The starting design is a nanobody that sits against helices and loops of a Chitinophagaceae protein, the co-chaperone DjlA N-terminal domain-containing protein.

Target sequence: MMYNTYIDTADKAVCHLFLHCCFRDGNFSEAEIDSVSAKFVTLGLQKDLNFKDELVHYRSYKDTIADERQYIQDLISQINPTSELAVYSYCLELGLSDEALEFGEEELLKTIGTVLKIDATEQEIARKIFLQRQLVAANKFF

Starting nanobody: QVQLVESGGGLVQAGGSLRLSCAASGSISWYIMIGWYRQAPGKQRELVAAIILDVSINYADSVKGRFTLSRDNAKNTVYLQMNSLKPEDTAVYYCNVYFRKDYWGQGTQVTVSS

Predicted complex (target, then binder):
Amino acid sequence: MMYNTYIDTADKAVCHLFLHCCFRDGNFSEAEIDSVSAKFVTLGLQKDLNFKDELVHYRSYKDTIADERQYIQDLISQINPTSELAVYSYCLELGLSDEALEFGEEELLKTIGTVLKIDATEQEIARKIFLQRQLVAANKFF
Amino acid sequence: QVQLVESGGGLVQAGGSLRLSCAASGSISWYIMIGWYRQAPGKQRELVAAIILDVSINYADSVKGRFTLSRDNAKNTVYLQMNSLKPEDTAVYYCNVYFRKDYWGQGTQVTVSS
């Protein structure tokens, strides 16, 4: 698989998981690129990686991913996270950047949660916390 | 972008019942608010019933005890059971979901004759 020979560090695997959460279904908007780039910096990935190079590499193979579950498994195995819920929560936040989840984004988050071995209760808690923060940010009710 | 399709409206006599349905093209679990609004001729659109954060259900005072909001997440469908209907309930009823912006169905007419 083309991505396996390139993605050979935990930092690359994190970066590509996040790019996939934002960009799997569509064209890259400037706002989405900025969102992933901001998280790339927040996590300190710029110390070892170049975001533009990683974006180019992701674009080169994203349309050749035949088995998305296996792709997610390979990335998470390479990440080997100490906190699976933290990884899930970042993916959730990136997948919900502009709009509520479409069916495709919901299925992606289910796949990530399953591979991370996070049970349905833990996934629901993460969802509810995120939606509560969005309610507060909306100012619609204050 | 989610699409909302309402059904179940129609003509009913006062004291009757109707059940409105709203089928969503996407998952409804990821919206802050899910519910129904209505608009009578010459009036502003008003909230009828809404589920907020899967926790609370808010009803307009005029429908409390008569209308029941429910949902089926597996079918991505929201229901409004309307009992003891009054002529004052006559309106176009709109399905609504909210996440950072409102999404609306095309509306379904409910007419309650005296």

The binder's W30 and F99 rest on a leucine-rich target surface, while its D54 and D102 form salt bridges with target R127 and K140, respectively. Numbering runs sequentially along each chain, without an antibody scheme. All structures and binding effects here are computed estimates, not measurements. Each trial edits the baseline, meaning the best design so far.

Problem: Would you keep the S27F/K101N variant or drop it?

Solution: Drop it; predicted binding suffers. In the baseline, S27 in CDR1 lies against target F103 and hydrogen-bonds to target E106, while K101 in CDR3 only grazes target E99. The variant cannot be placed reliably on the target, and this trial alone cannot separate the two edits.

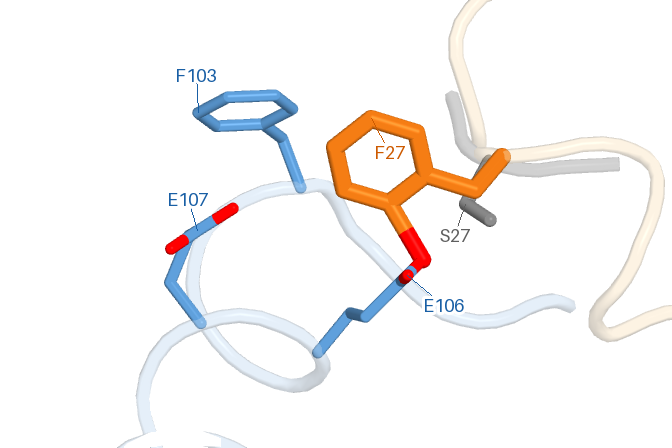
S27F near target F103, E106 and E107, with the old side chain gray, the new one orange and target residues blue. Each close-up shows one of several predicted models, with close polar atoms joined by dashes; the text counts only contacts that most of the models share.

Problem: Can I order S27F alone without worrying about losing binding?

Solution: No, binding is predicted to drop. Again no dependable pose emerges, so this edit is enough to cause trouble. Phenylalanine lacks the hydroxyl that bonds to target E106, and its ring may be too bulky here.

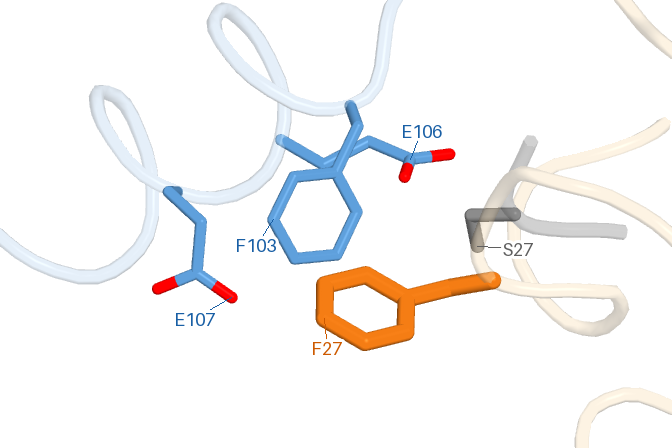
S27F beside target F103, E106 and E107.

Problem: If S29R/D54E went into the binder, would the complex be more or less stable?

Solution: More stable, by prediction, and both edits enter the baseline. S29 in CDR1 makes a backbone hydrogen bond to target R127. Arginine keeps that bond, leans on R127 despite their like charges, and adds salt bridges to target E106 and E124. In CDR2, E54 retains the aspartate's bridge to target R127 but lies near the target's negative E124. The new bridges plausibly explain the gain, though neither edit is tested alone.

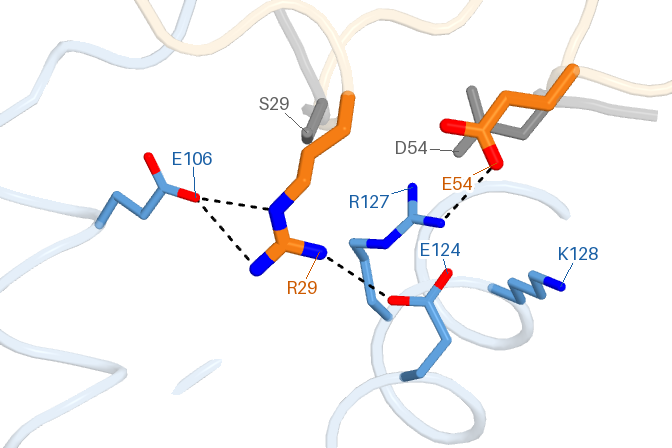
S29R/D54E among target E106, E124, R127 and K128.

Problem: Is Y31A/E54D a variant to keep or to drop?

Solution: Drop it; modelled binding suffers badly. Y31 in CDR1 rests on target A100, whereas alanine merely brushes target L131. Binder F99 also loses target E99 and A100, though it gains L101. Binder position 54 keeps the same charged neighbours, which points toward the missing tyrosine ring as the cause without proving it.

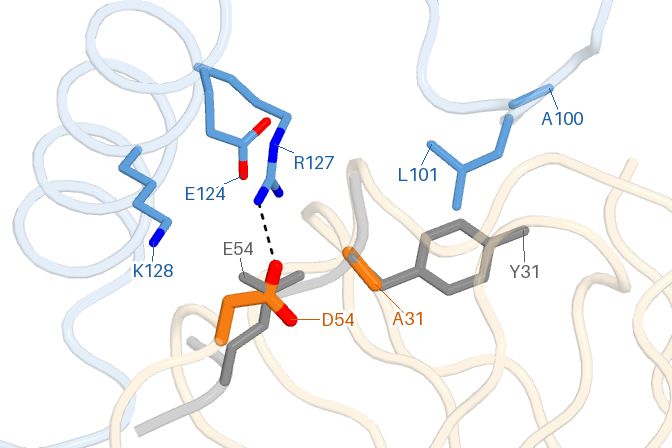
Y31A/E54D with target A100, L101, E124 and R127.

Problem: Can I order K101N and expect to retain binding?

Solution: Yes, predicted binding improves, and the edit joins the baseline. The CDR3 lysine hardly reaches target E99, and asparagine has no lasting contact. Elsewhere, binder W30 gains target A100 and binder I32 gains target L131, while contacts with target F141 and S97 are lost. The benefit may be indirect, through a shift in how the loops settle.

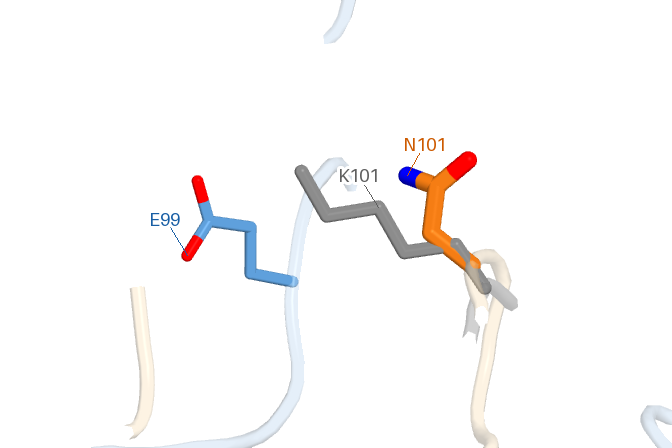
K101N near target E99.

Problem: Would F99G make the complex more or less stable?

Solution: Far less stable, in the prediction. F99 in CDR3 nestles among target L96, E99, A100, F130, L131 and Q134, and the glycine variant has no reliable placement. Removing the ring probably empties a largely hydrophobic site and loosens the loop.

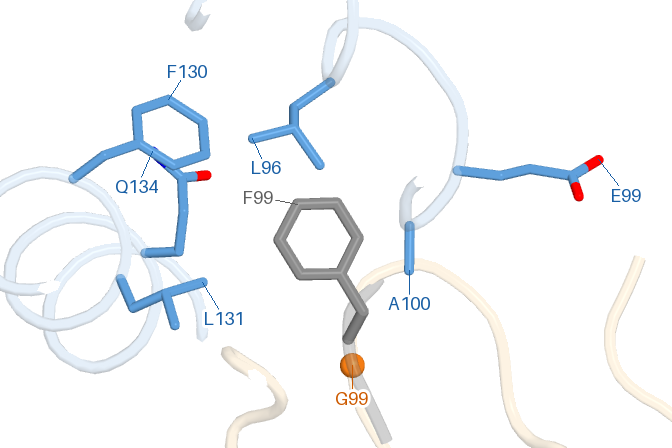
F99G, overlaid on the baseline pose, with target L96, F130, L131 and Q134.

Problem: Would you keep Y98I or let it go?

Solution: Let it go; computed binding falls sharply. Y98 in CDR3 lies against target A138 and K140, whereas isoleucine meets target F141 instead. Binder S27 also loses target F103, and binder W30 loses target A100 and L109. The shorter, branched side chain may change the seating of the whole nanobody.

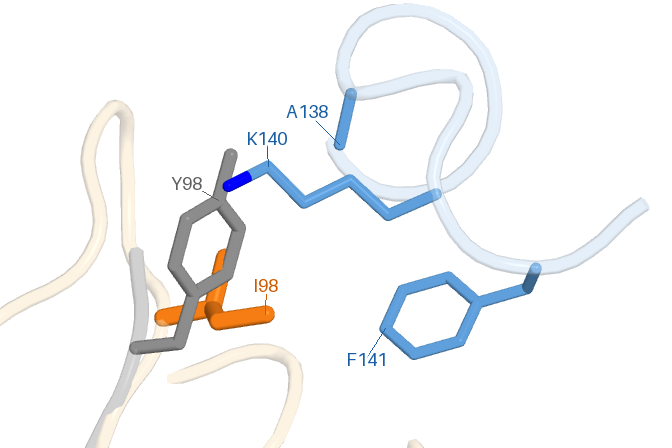
Y98I beside target A138, K140 and F141.

Problem: Is G26H/Y31P safe to order, as far as binding goes?

Solution: No, a steep drop is expected. In CDR1, G26 skims target F103 and Y31 contacts target A100, but the variant's pose is uncertain. Replacing glycine and introducing proline both restrict the backbone, so either could distort the loop.

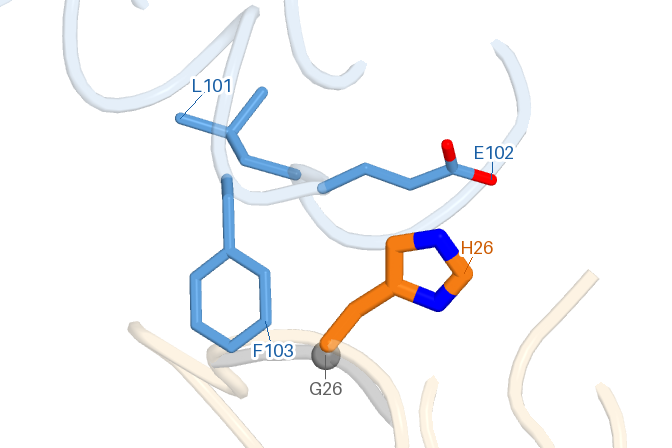
G26H, overlaid on the baseline pose, near target L101, E102 and F103.

Problem: With D102E in the binder, is the complex more or less stable?

Solution: Much less stable, as modelled. Both acids at this CDR3 position form a salt bridge with target K140, so the local contact does not explain the result. Binder W30, I32 and F99 lose target A100, L131 and E99, respectively, although W30 gains target F130. Accommodating the longer acid may disturb packing elsewhere.

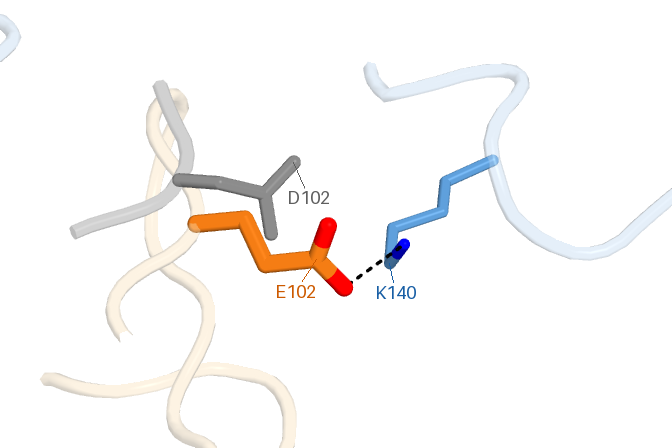
D102E next to target K140.

Problem: Should R29P/I52V be kept or dropped?

Solution: Dropped; predicted binding is far weaker. Binder R29 bridges to target E106 and E124, and I52 in CDR2 touches target L135. The variant yields no trustworthy pose. Proline cannot form those bridges and valine has less reach, but their shares of the loss are unknown.

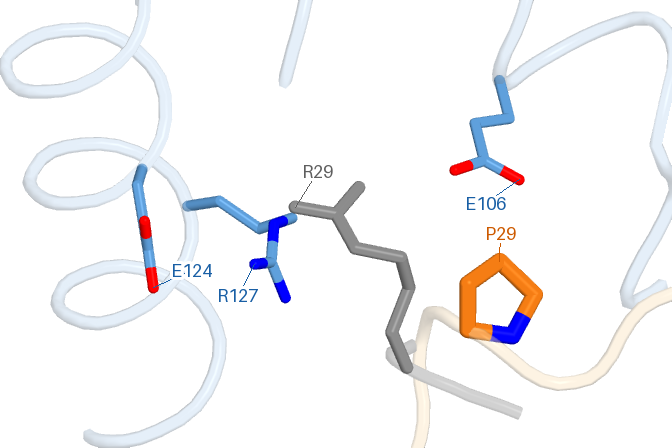
R29P with target E106, E124 and R127.

Problem: Can I order S27R without risking binding?

Solution: No, modelled binding drops. Like serine, arginine at this CDR1 site contacts target F103. It also forms a salt bridge with target E106 and a backbone hydrogen bond with target L101. However, binder I32, F99 and R100 lose target L131, L96 and D98, respectively. Together with S27F, this suggests that a large residue here costs more than it gains.

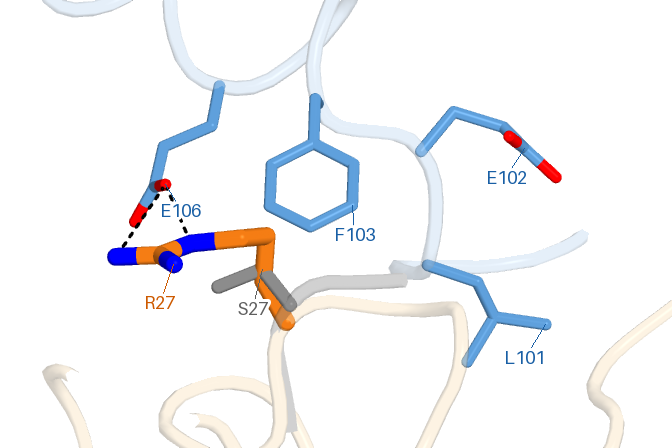
S27R among target L101, E102, F103 and E106.

Problem: If W30I went in, would the complex gain or lose stability?

Solution: It is predicted to lose a great deal. W30 in CDR1 fits against target L92, L96, A100, L101, L109 and R127 and hydrogen-bonds to target E106. With isoleucine, no clear binding arrangement appears. Being hydrophobic seems insufficient, as the site probably needs tryptophan's broad ring and perhaps its polar NH.

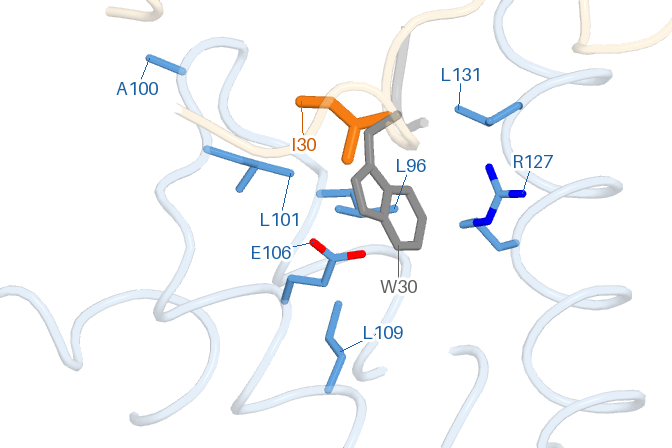
W30I amid target L96, L101, E106, L109 and R127.

Problem: Would you carry R29L forward or drop it?

Solution: Drop it; computed binding suffers greatly. Leucine preserves this CDR1 position's packing and backbone hydrogen bond with target R127 but gives up the bridges to target E106 and E124. A new bridge from binder E54 to target K128 does not compensate. This single edit supports the idea that arginine's charge matters here.

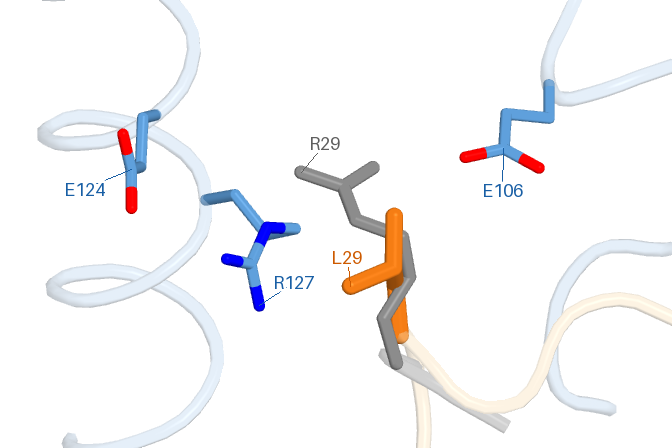
R29L near target E106, E124 and R127.

Problem: Could I order R29P/R100K with no fear of weaker binding?

Solution: No, binding is expected to fall a long way. R100 in CDR3 hydrogen-bonds to target Q134 and the backbone of target L96, and touches target D98. Lysine offers fewer hydrogen-bonding options, while proline removes binder R29's salt bridges. The variant cannot be positioned with confidence, and R100K cannot be judged separately.

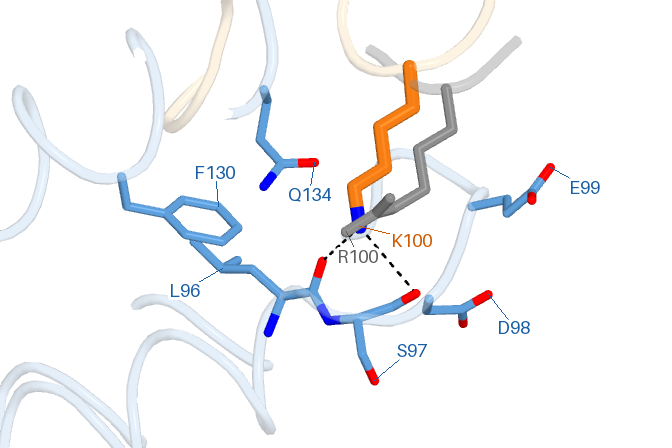
R100K beside target L96, S97, D98 and Q134.

Problem: Does I32W/F99P leave the complex more or less stable?

Solution: Far less stable, by computation. In CDR1, tryptophan keeps isoleucine's contacts with target L131, Q134 and L135 and adds A138. In CDR3, proline only grazes target E99 and Q134, giving up phenylalanine's extensive packing. Given F99G, the missing ring is the likelier cause, though I32W is untested alone.

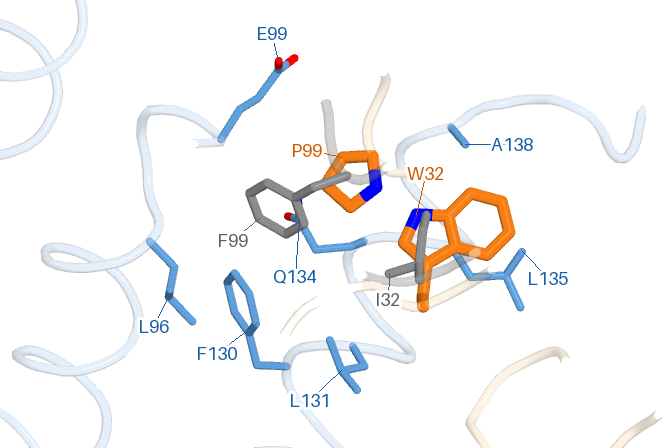
I32W/F99P with target L96, F130, L131, Q134, L135 and A138.

Problem: Would you keep D102Q or drop it?

Solution: Drop it; predicted binding weakens. The CDR3 aspartate pairs with target K140, whereas neutral glutamine makes no persistent contact. Charge cannot be the whole explanation, since D102E keeps the bridge and fares worse. Both replacements are longer, so aspartate's short reach may matter.

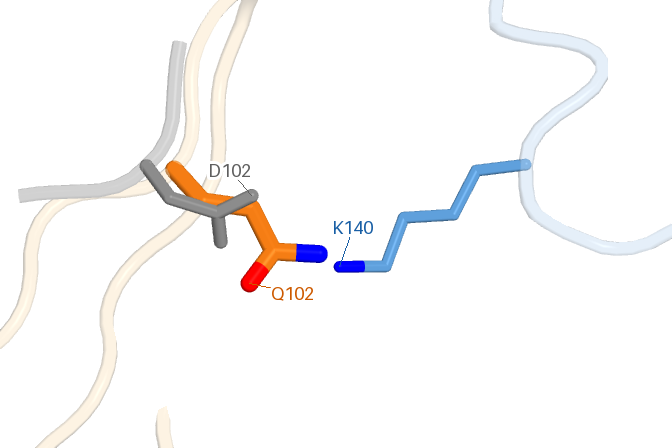
D102Q near target K140.

The best design overall carries S29R/D54E/K101N. It is predicted to bind far better than the start, with a confidently modelled interface.

Final sequence: QVQLVESGGGLVQAGGSLRLSCAASGSIRWYIMIGWYRQAPGKQRELVAAIILEVSINYADSVKGRFTLSRDNAKNTVYLQMNSLKPEDTAVYYCNVYFRNDYWGQGTQVTVSS

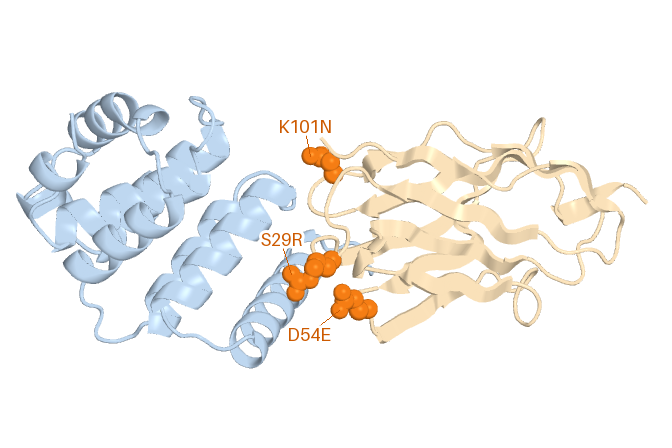
The whole final complex, with the target pale blue, the binder pale orange and side chains that differ from the start as orange spheres.

Against this target, the predictions favor large aromatics at binder W30 and F99 to cover the leucine-rich surface, and tyrosine at binder 98 beside target A138 and K140. They favor arginine at binder 29 to reach target E106 and E124, a small serine at binder 27, and the short acid D102 opposite target K140. Asparagine is preferred to lysine at binder 101, apparently indirectly. Support for binder Y31, E54 and R100 comes only from paired edits. The predictions disfavor bulk at binder 27, shrinking the aromatics, removing R29's charge and lengthening D102. Every variant with a new loop proline also fares far worse, though each carries another edit too.